# Mutations in a minibinder against a protein adenylyltransferase

The target is a protein adenylyltransferase from Mycoplasma feriruminatoris.

Target sequence: MNDDFIENDYQISLSVKRLLELWDKNLFDKFELGTFKGLSQIHSYMFKDVFNFNGQIRKVNISKNNFMFCLTRYLEQNLKLVDSMKQNTFDQIIDKYIEMNICHPYREGNGRSTRLWLDQILKKQLK

Starting binder sequence: MKIISEEELLEIIFEKLLEKAEEVKETGDYSSASAQFYIQLEEFIKKTNEKTLKSFLRDIFFE

Predicted complex (target, then binder):
Amino acid sequence: MNDDFIENDYQISLSVKRLLELWDKNLFDKFELGTFKGLSQIHSYMFKDVFNFNGQIRKVNISKNNFMFCLTRYLEQNLKLVDSMKQNTFDQIIDKYIEMNICHPYREGNGRSTRLWLDQILKKQLK
Amino acid sequence: MKIISEEELLEIIFEKLLEKAEEVKETGDYSSASAQFYIQLEEFIKKTNEKTLKSFLRDIFFE
């Protein structure tokens, strides 16, 4: 039983604050758009001092409600495939977002970080 | 500017995942990690209802 993945109230508040900073201060302009590297930049910033694995690709297999996410053996090659996906249309961007979430590259914080990654791509590619 | 609510995004994801599951079944191409996920999803759909499935997708995609 490992509790280092359970955020306390301070850590939850901190991650929310950093999410708002990314958006309000245009820090996204410094991060790579639509790539796993860019996602890692978001995850690292968002979860600094929250998770010790912030920005780091997981080395263990994970599941949620008996659904297995991408196996670590295939994770890096699948992330390269996601990087190569087109992002010129809304439909392409949503497909890319879904594929990145299926990879689920971190121990925790995949949903929150990948949603910001999606929103960054939508903002820059469709406007 | 597009502002997508969490509920709107969930519906889009749900419909795309159903389309992808059908596509994998029709082509028989199970060579990718996403194809393996879609197989698991389709088995889950057979054993549950839409409300439970949408709750699960919220946990996966928005958590």

All structures and outcomes here reflect how a structure prediction model sees the interface, and none is a laboratory measurement.

## Trial 1: F56I

Binder Phe56, in helix 3, rests against the target's loop residues Asn65 and Phe67. The mutation to isoleucine gives a predicted gain and becomes the parent. Ile56 keeps both contacts, and binder Ile60 now reaches Phe67 too. The smaller side chain may let helix 3 settle more closely around that ring.

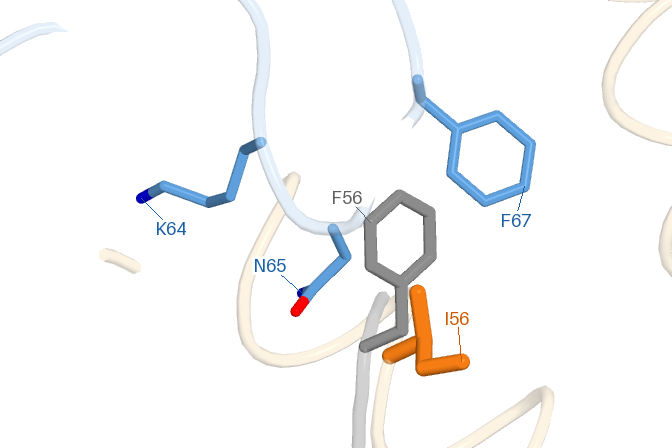
F56I beside target Lys64, Asn65 and Phe67, with the old side chain gray, the new one orange and target residues blue. Here and below, any dashes link polar atoms that lie close in one sampled model; only those that persist from model to model count as bonds in the text.

## Trial 2: S34L

In helix 2, binder Ser34 hydrogen-bonds to target Glu99 and touches Ile102. Leucine is predicted to be deleterious, so the parent stays. Leu34 contacts target Ile98 and Ile102 but cannot bond to Glu99. Binder Tyr38 also loses its Glu99 bond, and binder Lys20 its salt bridge to target Asp95. The added nonpolar contact probably fails to repay these polar losses.

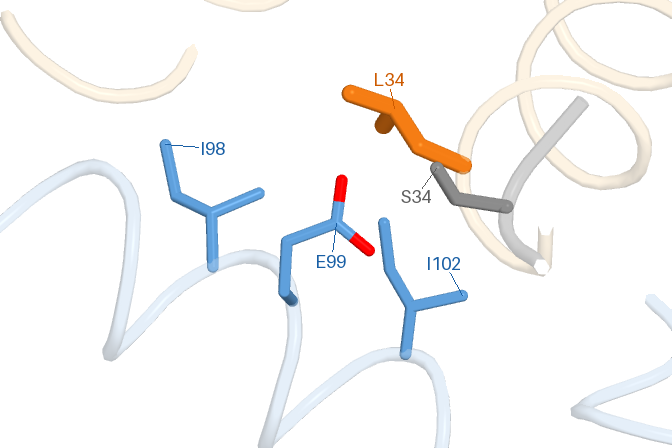
S34L with target Ile98, Glu99 and Ile102.

## Trial 3: M1D + I13L + F61Y

Binder Met1 grazes target Lys123 and Lys127, while Ile13 and Phe61 both lie against target Tyr97 and Ile98. Phe61 also contacts target Asn101, including through a backbone hydrogen bond. The combination brings a large predicted loss and is discarded. Asp1 meets target Trp23, Leu13 keeps its partners, and Tyr61 leaves Ile98 and shifts its backbone bond to Tyr97. A hydroxyl may suit this largely nonpolar site poorly, though no mutation is isolated.

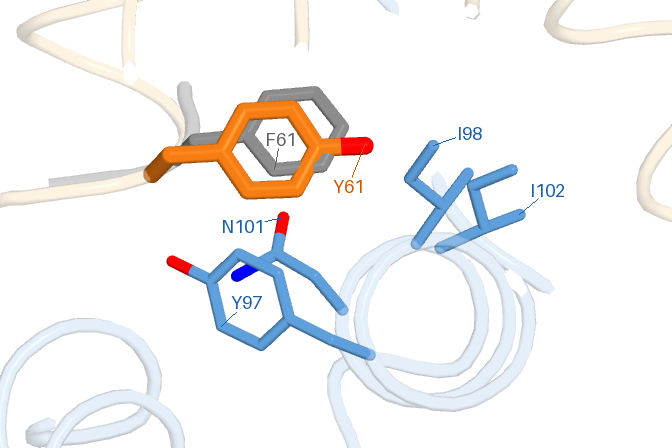
F61Y with target Tyr97, Ile98, Asn101 and Ile102.

## Trial 4: I3M + K20F + L41F

Binder Ile3 brushes target Arg115, Lys20 forms a salt bridge with target Asp95, and Leu41 touches target Phe67. Predicted affinity is far lower, and the parent is retained. The variant cannot be placed reliably on the target, so its contacts are unknown. Removing the charge pair or crowding Phe67 could each contribute.

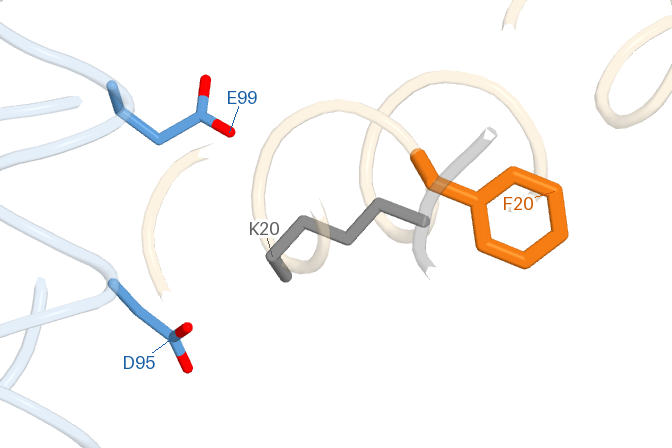
K20F near target Asp95 and Glu99, with the variant superimposed on the parent's pose.

## Trial 5: I13A + Y38D + F44Y

Binder Ile13 contacts target Tyr97 and Ile98, Tyr38 bonds to target Glu99 and touches Ile102, and Phe44 meets target Phe67. These mutations are expected to hurt and are dropped. Tyr44 keeps Phe67 and adds a hydrogen bond to the target's Asn65 backbone, but Ala13 loses Tyr97 and Asp38 has no stable partner. Reduced packing and an acid near Glu99 plausibly outweigh the new bond.

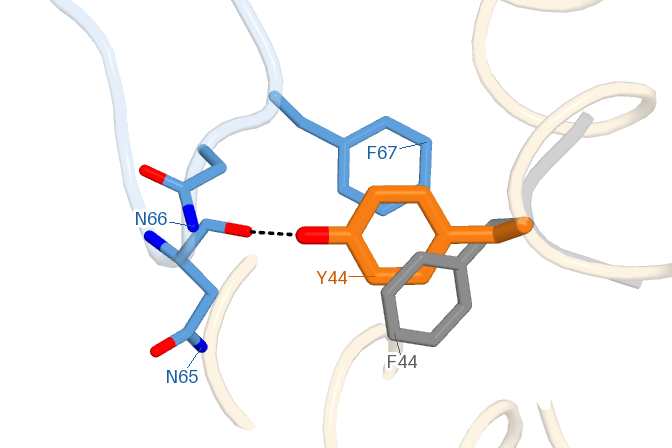
F44Y with target Asn65, Asn66 and Phe67.

## Trial 6: I3L

Binder Ile3, in the N-terminal loop, makes only glancing contact with target Arg115. Leucine is predicted to be neutral, leaving the parent unchanged. Leu3 lies against target Asp119, a charged partner that probably offers a nonpolar side chain little.

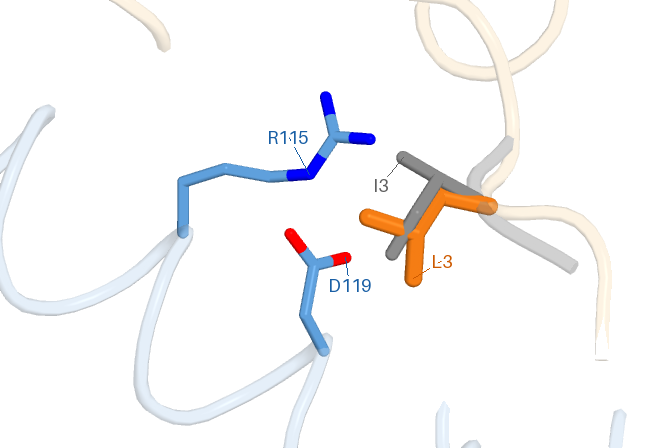
I3L with target Arg115 and Asp119.

## Trial 7: K20L + Q40N + E63M

Binder Lys20 pairs with target Asp95, and Gln40 contacts target Phe67 and Met68, hydrogen-bonding to the latter's backbone. Binder Glu63 skims target Lys64 and Gly111. The result is a predicted loss, and the parent stands. Leu20 has no lasting contact, the shorter Asn40 reaches only Phe67, and Met63 remains peripheral. Giving up polar interactions without replacement is a likely cause.

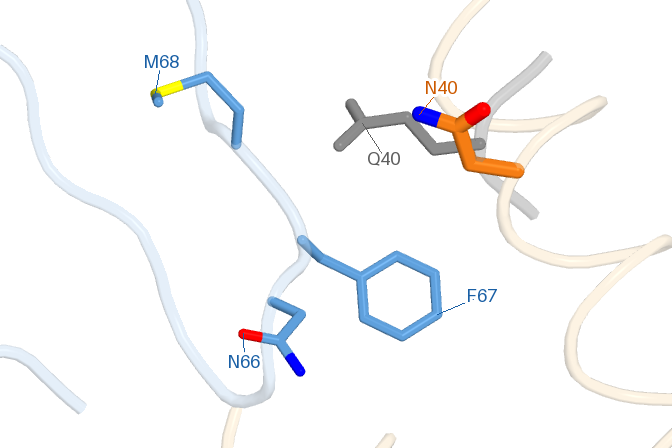
Q40N with target Asn66, Phe67 and Met68.

## Trial 8: I12F

In helix 1, binder Ile12 sits against target Phe90 and Ile94. Predicted affinity is lower with phenylalanine, which is not kept. Phe12 retains Phe90 but loses Ile94, suggesting that a branched aliphatic side chain fits this patch better than a flat ring.

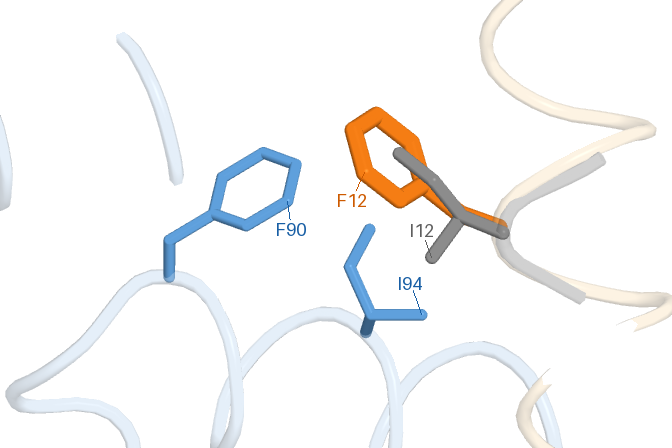
I12F with target Phe90 and Ile94.

## Trial 9: L17V

Binder Leu17, also in helix 1, only brushes target Ile98. Valine leaves predicted affinity essentially unchanged, and the parent stays. Val17 is just as marginal a contact, so this position probably contributes little directly.

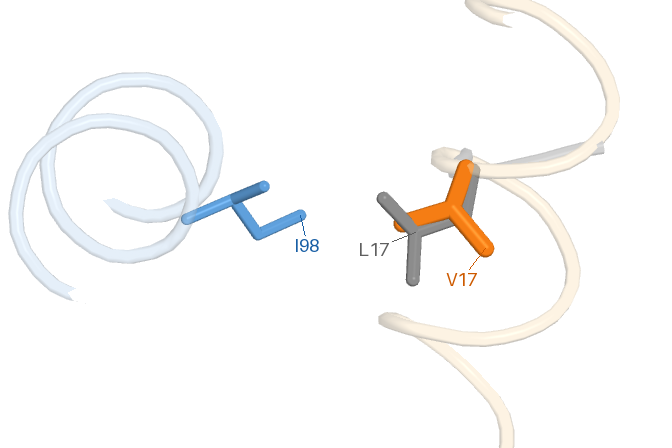
L17V with target Ile98.

## Trial 10: I3L + L41A + E63N

Binder Ile3 grazes target Arg115, Leu41 lies against target Phe67, and Glu63 lightly touches target Lys64 and Gly111. Together the mutations are predicted to be beneficial, and the variant becomes the parent.

Leu3 now meets target Leu122 and Lys123, and Asn63 makes a backbone hydrogen bond with target Arg112. Ala41 nearly withdraws from Phe67, while binder Leu53 gains that contact. Binder Phe37 reaches target Phe69 and Asp59 forms a salt bridge with target Lys64, although Gln40 loses target Met68 and Ser34 loses target Ile102. Less bulk at position 41 may let the target loop reseat. Since I3L alone is neutral, the gain probably requires at least one of the other mutations.

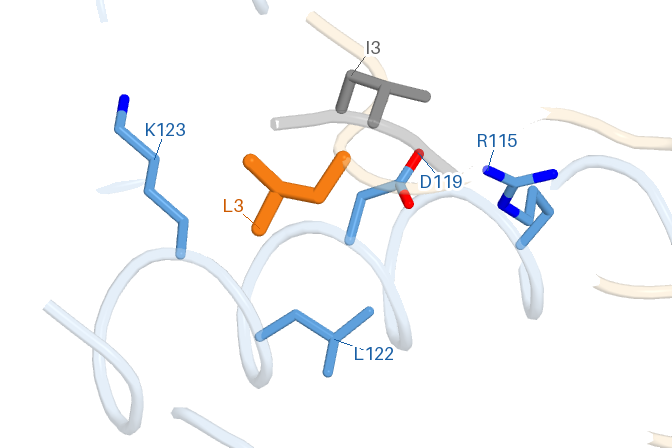
I3L with target Arg115, Asp119, Leu122 and Lys123.

## Trial 11: Q40E + L53F + F62E

Binder Gln40 and Leu53 both contact target Phe67, and Phe62 skims target Tyr97, Gly111, Arg112 and Arg115. This set is expected to hurt and is not carried forward. Glu40 and Phe53 still touch Phe67, and Glu62 stays marginal. Binder Glu6 gains a salt bridge to Arg115, but Phe37 loses target Phe69 and Asp59 loses target Lys64. Added bulk or charge beside Phe67 may unsettle the loop.

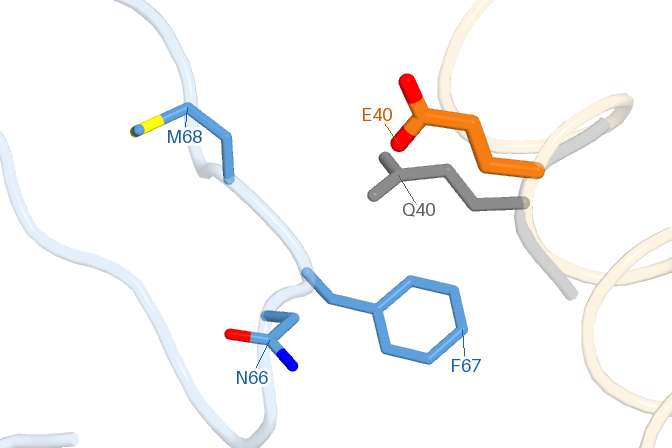
Q40E with target Asn66, Phe67 and Met68.

## Trial 12: L3P + I13F + F61R

Binder Leu3 touches target Leu122 and Lys123. Binder Ile13 and Phe61 cover target Tyr97 and Ile98, with Phe61 also meeting Asn101 and bonding to Tyr97 through the backbone. A large predicted loss leaves the parent in place. No dependable binding arrangement emerges, so contacts cannot explain the result. Burying arginine's charge at a nonpolar site is one plausible cause.

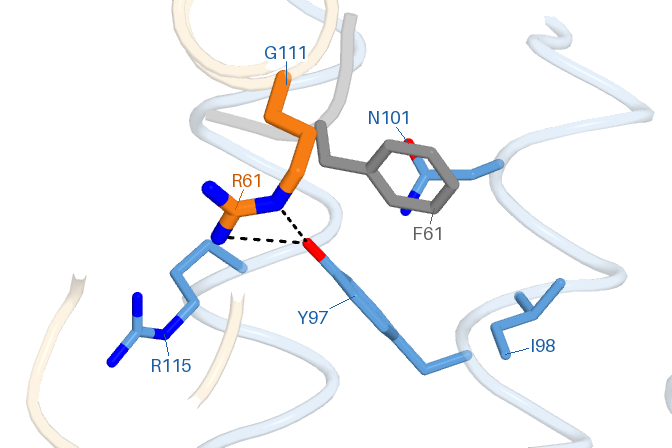
F61R with target Tyr97, Ile98, Asn101, Gly111 and Arg115.

## Trial 13: L9A + I12F + F62Y

Binder Leu9 nestles among target Tyr97, Arg115 and Leu118, Ile12 contacts target Phe90 and Ile94, and Phe62 lightly touches Arg115 and its surroundings. The trio is predicted to be strongly deleterious and is discarded. Tyr62 hydrogen-bonds to Arg115, but Ala9 gives up almost all contact and Phe12 again misses Ile94. I12F alone is already unfavorable, and a cavity at position 9 probably deepens the loss.

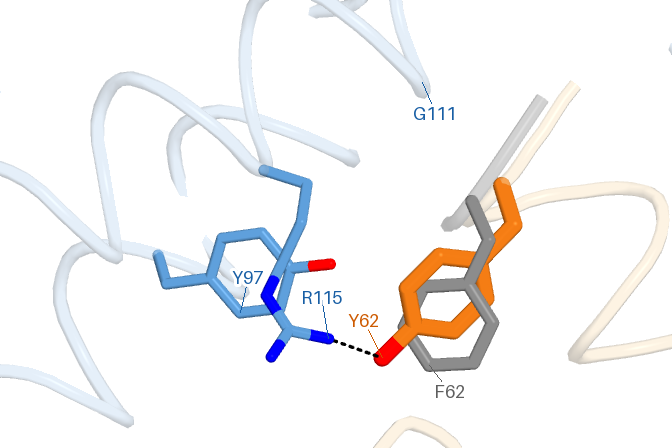
F62Y with target Tyr97, Gly111 and Arg115.

## Trial 14: F37Y + Q40P + A41I

In helix 2, binder Phe37 contacts target Phe67, Phe69 and Ile102. Binder Gln40 also touches Phe67, which Ala41 only grazes. Predicted affinity is much lower, so the parent remains. Tyr37 loses Phe69, Pro40 makes no steady contact, and Ile41 meets Phe67 as binder Leu53 and Ile56 leave it. Proline may distort the helix, and renewed bulk at position 41 may displace helix 3.

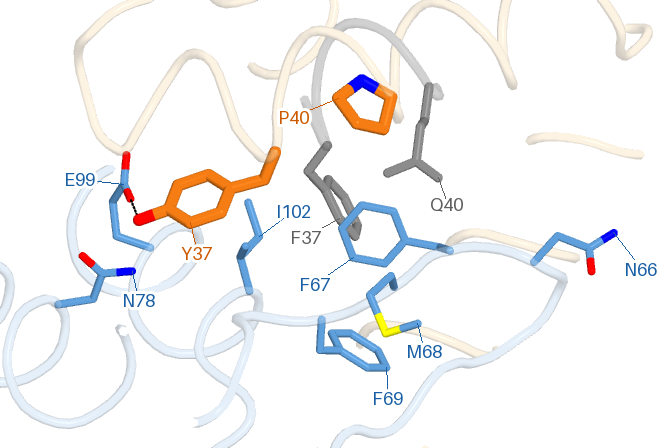
F37Y + Q40P with target Phe67, Met68, Phe69, Ile102 and nearby residues.

## Trial 15: I4K

Binder Ile4 lies against target Phe90 and Leu122 and forms a backbone hydrogen bond with target Arg115. Lysine gives a predicted loss and is not adopted. Lys4 keeps Phe90 and the backbone bond, but both it and binder Leu3 lose Leu122. Although binder Met1 picks up target Phe90 and Leu126, the patch appears to prefer a nonpolar residue at position 4.

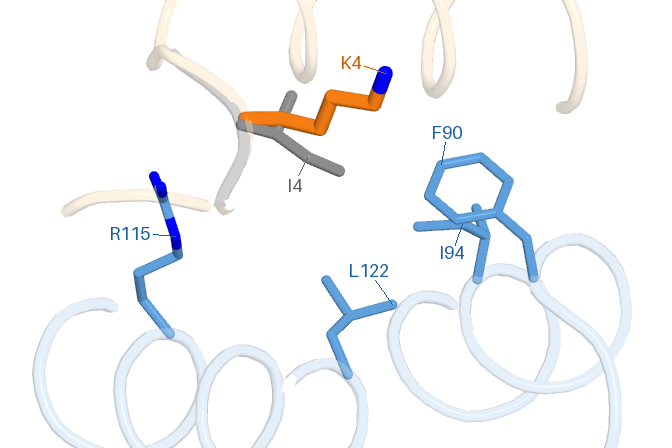
I4K with target Phe90, Ile94, Arg115 and Leu122.

## Trial 16: M1Q + Y38L + F62M

Binder Met1 touches target Trp23, Tyr38 bonds to target Glu99 and contacts Ile102, and Phe62 skims the area around target Tyr97 and Arg115. The combination is predicted to be deleterious and is dropped. Gln1 keeps Trp23 and Met62 remains peripheral, but Leu38 has no stable partner. Several binder contacts with target Lys64, Phe67 and Phe69 also disappear. Losing the tyrosine is a likely contributor, though it is not tested alone.

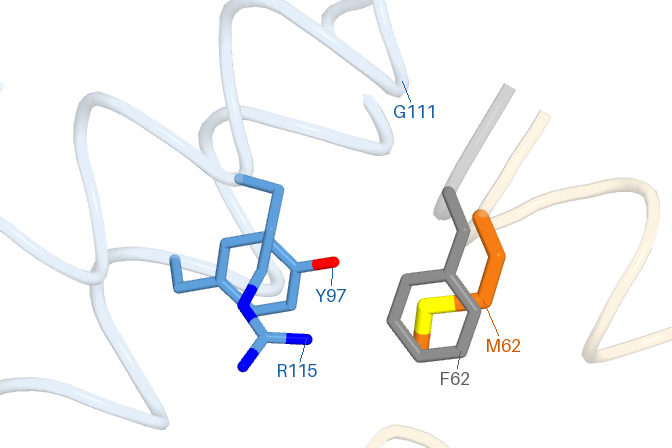
F62M with target Tyr97, Gly111 and Arg115.

## The final design and what the target favors

The best design is the trial 10 variant, carrying I3L + L41A + F56I + E63N. Its interface is confidently modelled, and its predicted affinity is far higher than that of the starting binder.

Final binder sequence: MKLISEEELLEIIFEKLLEKAEEVKETGDYSSASAQFYIQAEEFIKKTNEKTLKSILRDIFFN

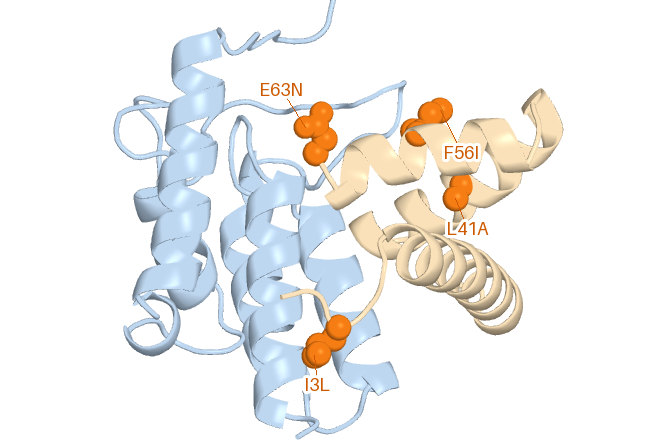
The final complex, with the target pale blue, the binder pale orange and side chains that differ from the start as orange spheres.

The predictions favor nonpolar coverage of the target's helical face. Binder Ile4, Leu9, Ile12, Ile13 and Phe61 cover target Phe90, Ile94, Tyr97, Ile98, Leu118 and Leu122. Single mutations support aliphatic side chains at positions 4 and 12, while the case for the others rests on combinations.

Around target Phe67, fit appears to matter more than size. Binder Phe37, Gln40, Phe44, Leu53, Ile56 and Ile60 surround the ring, with isoleucine preferred to phenylalanine at position 56 and a small residue possibly useful at 41. The modelled polar partners are binder Ser34 and Tyr38 for target Glu99, Lys16 for target Asp91 and Asp95, Lys20 for Asp95, and Asp59 for target Lys64.

Conservative changes at binder positions 3 and 17 are tolerated. The predictions disfavor a charge at position 4, a ring at 12 and trading the Glu99 hydrogen bond for nonpolar contact. Less certainly, they argue against shrinking Leu9 or Ile13, replacing Lys20, Tyr38 or Phe61, and putting proline in helix 2.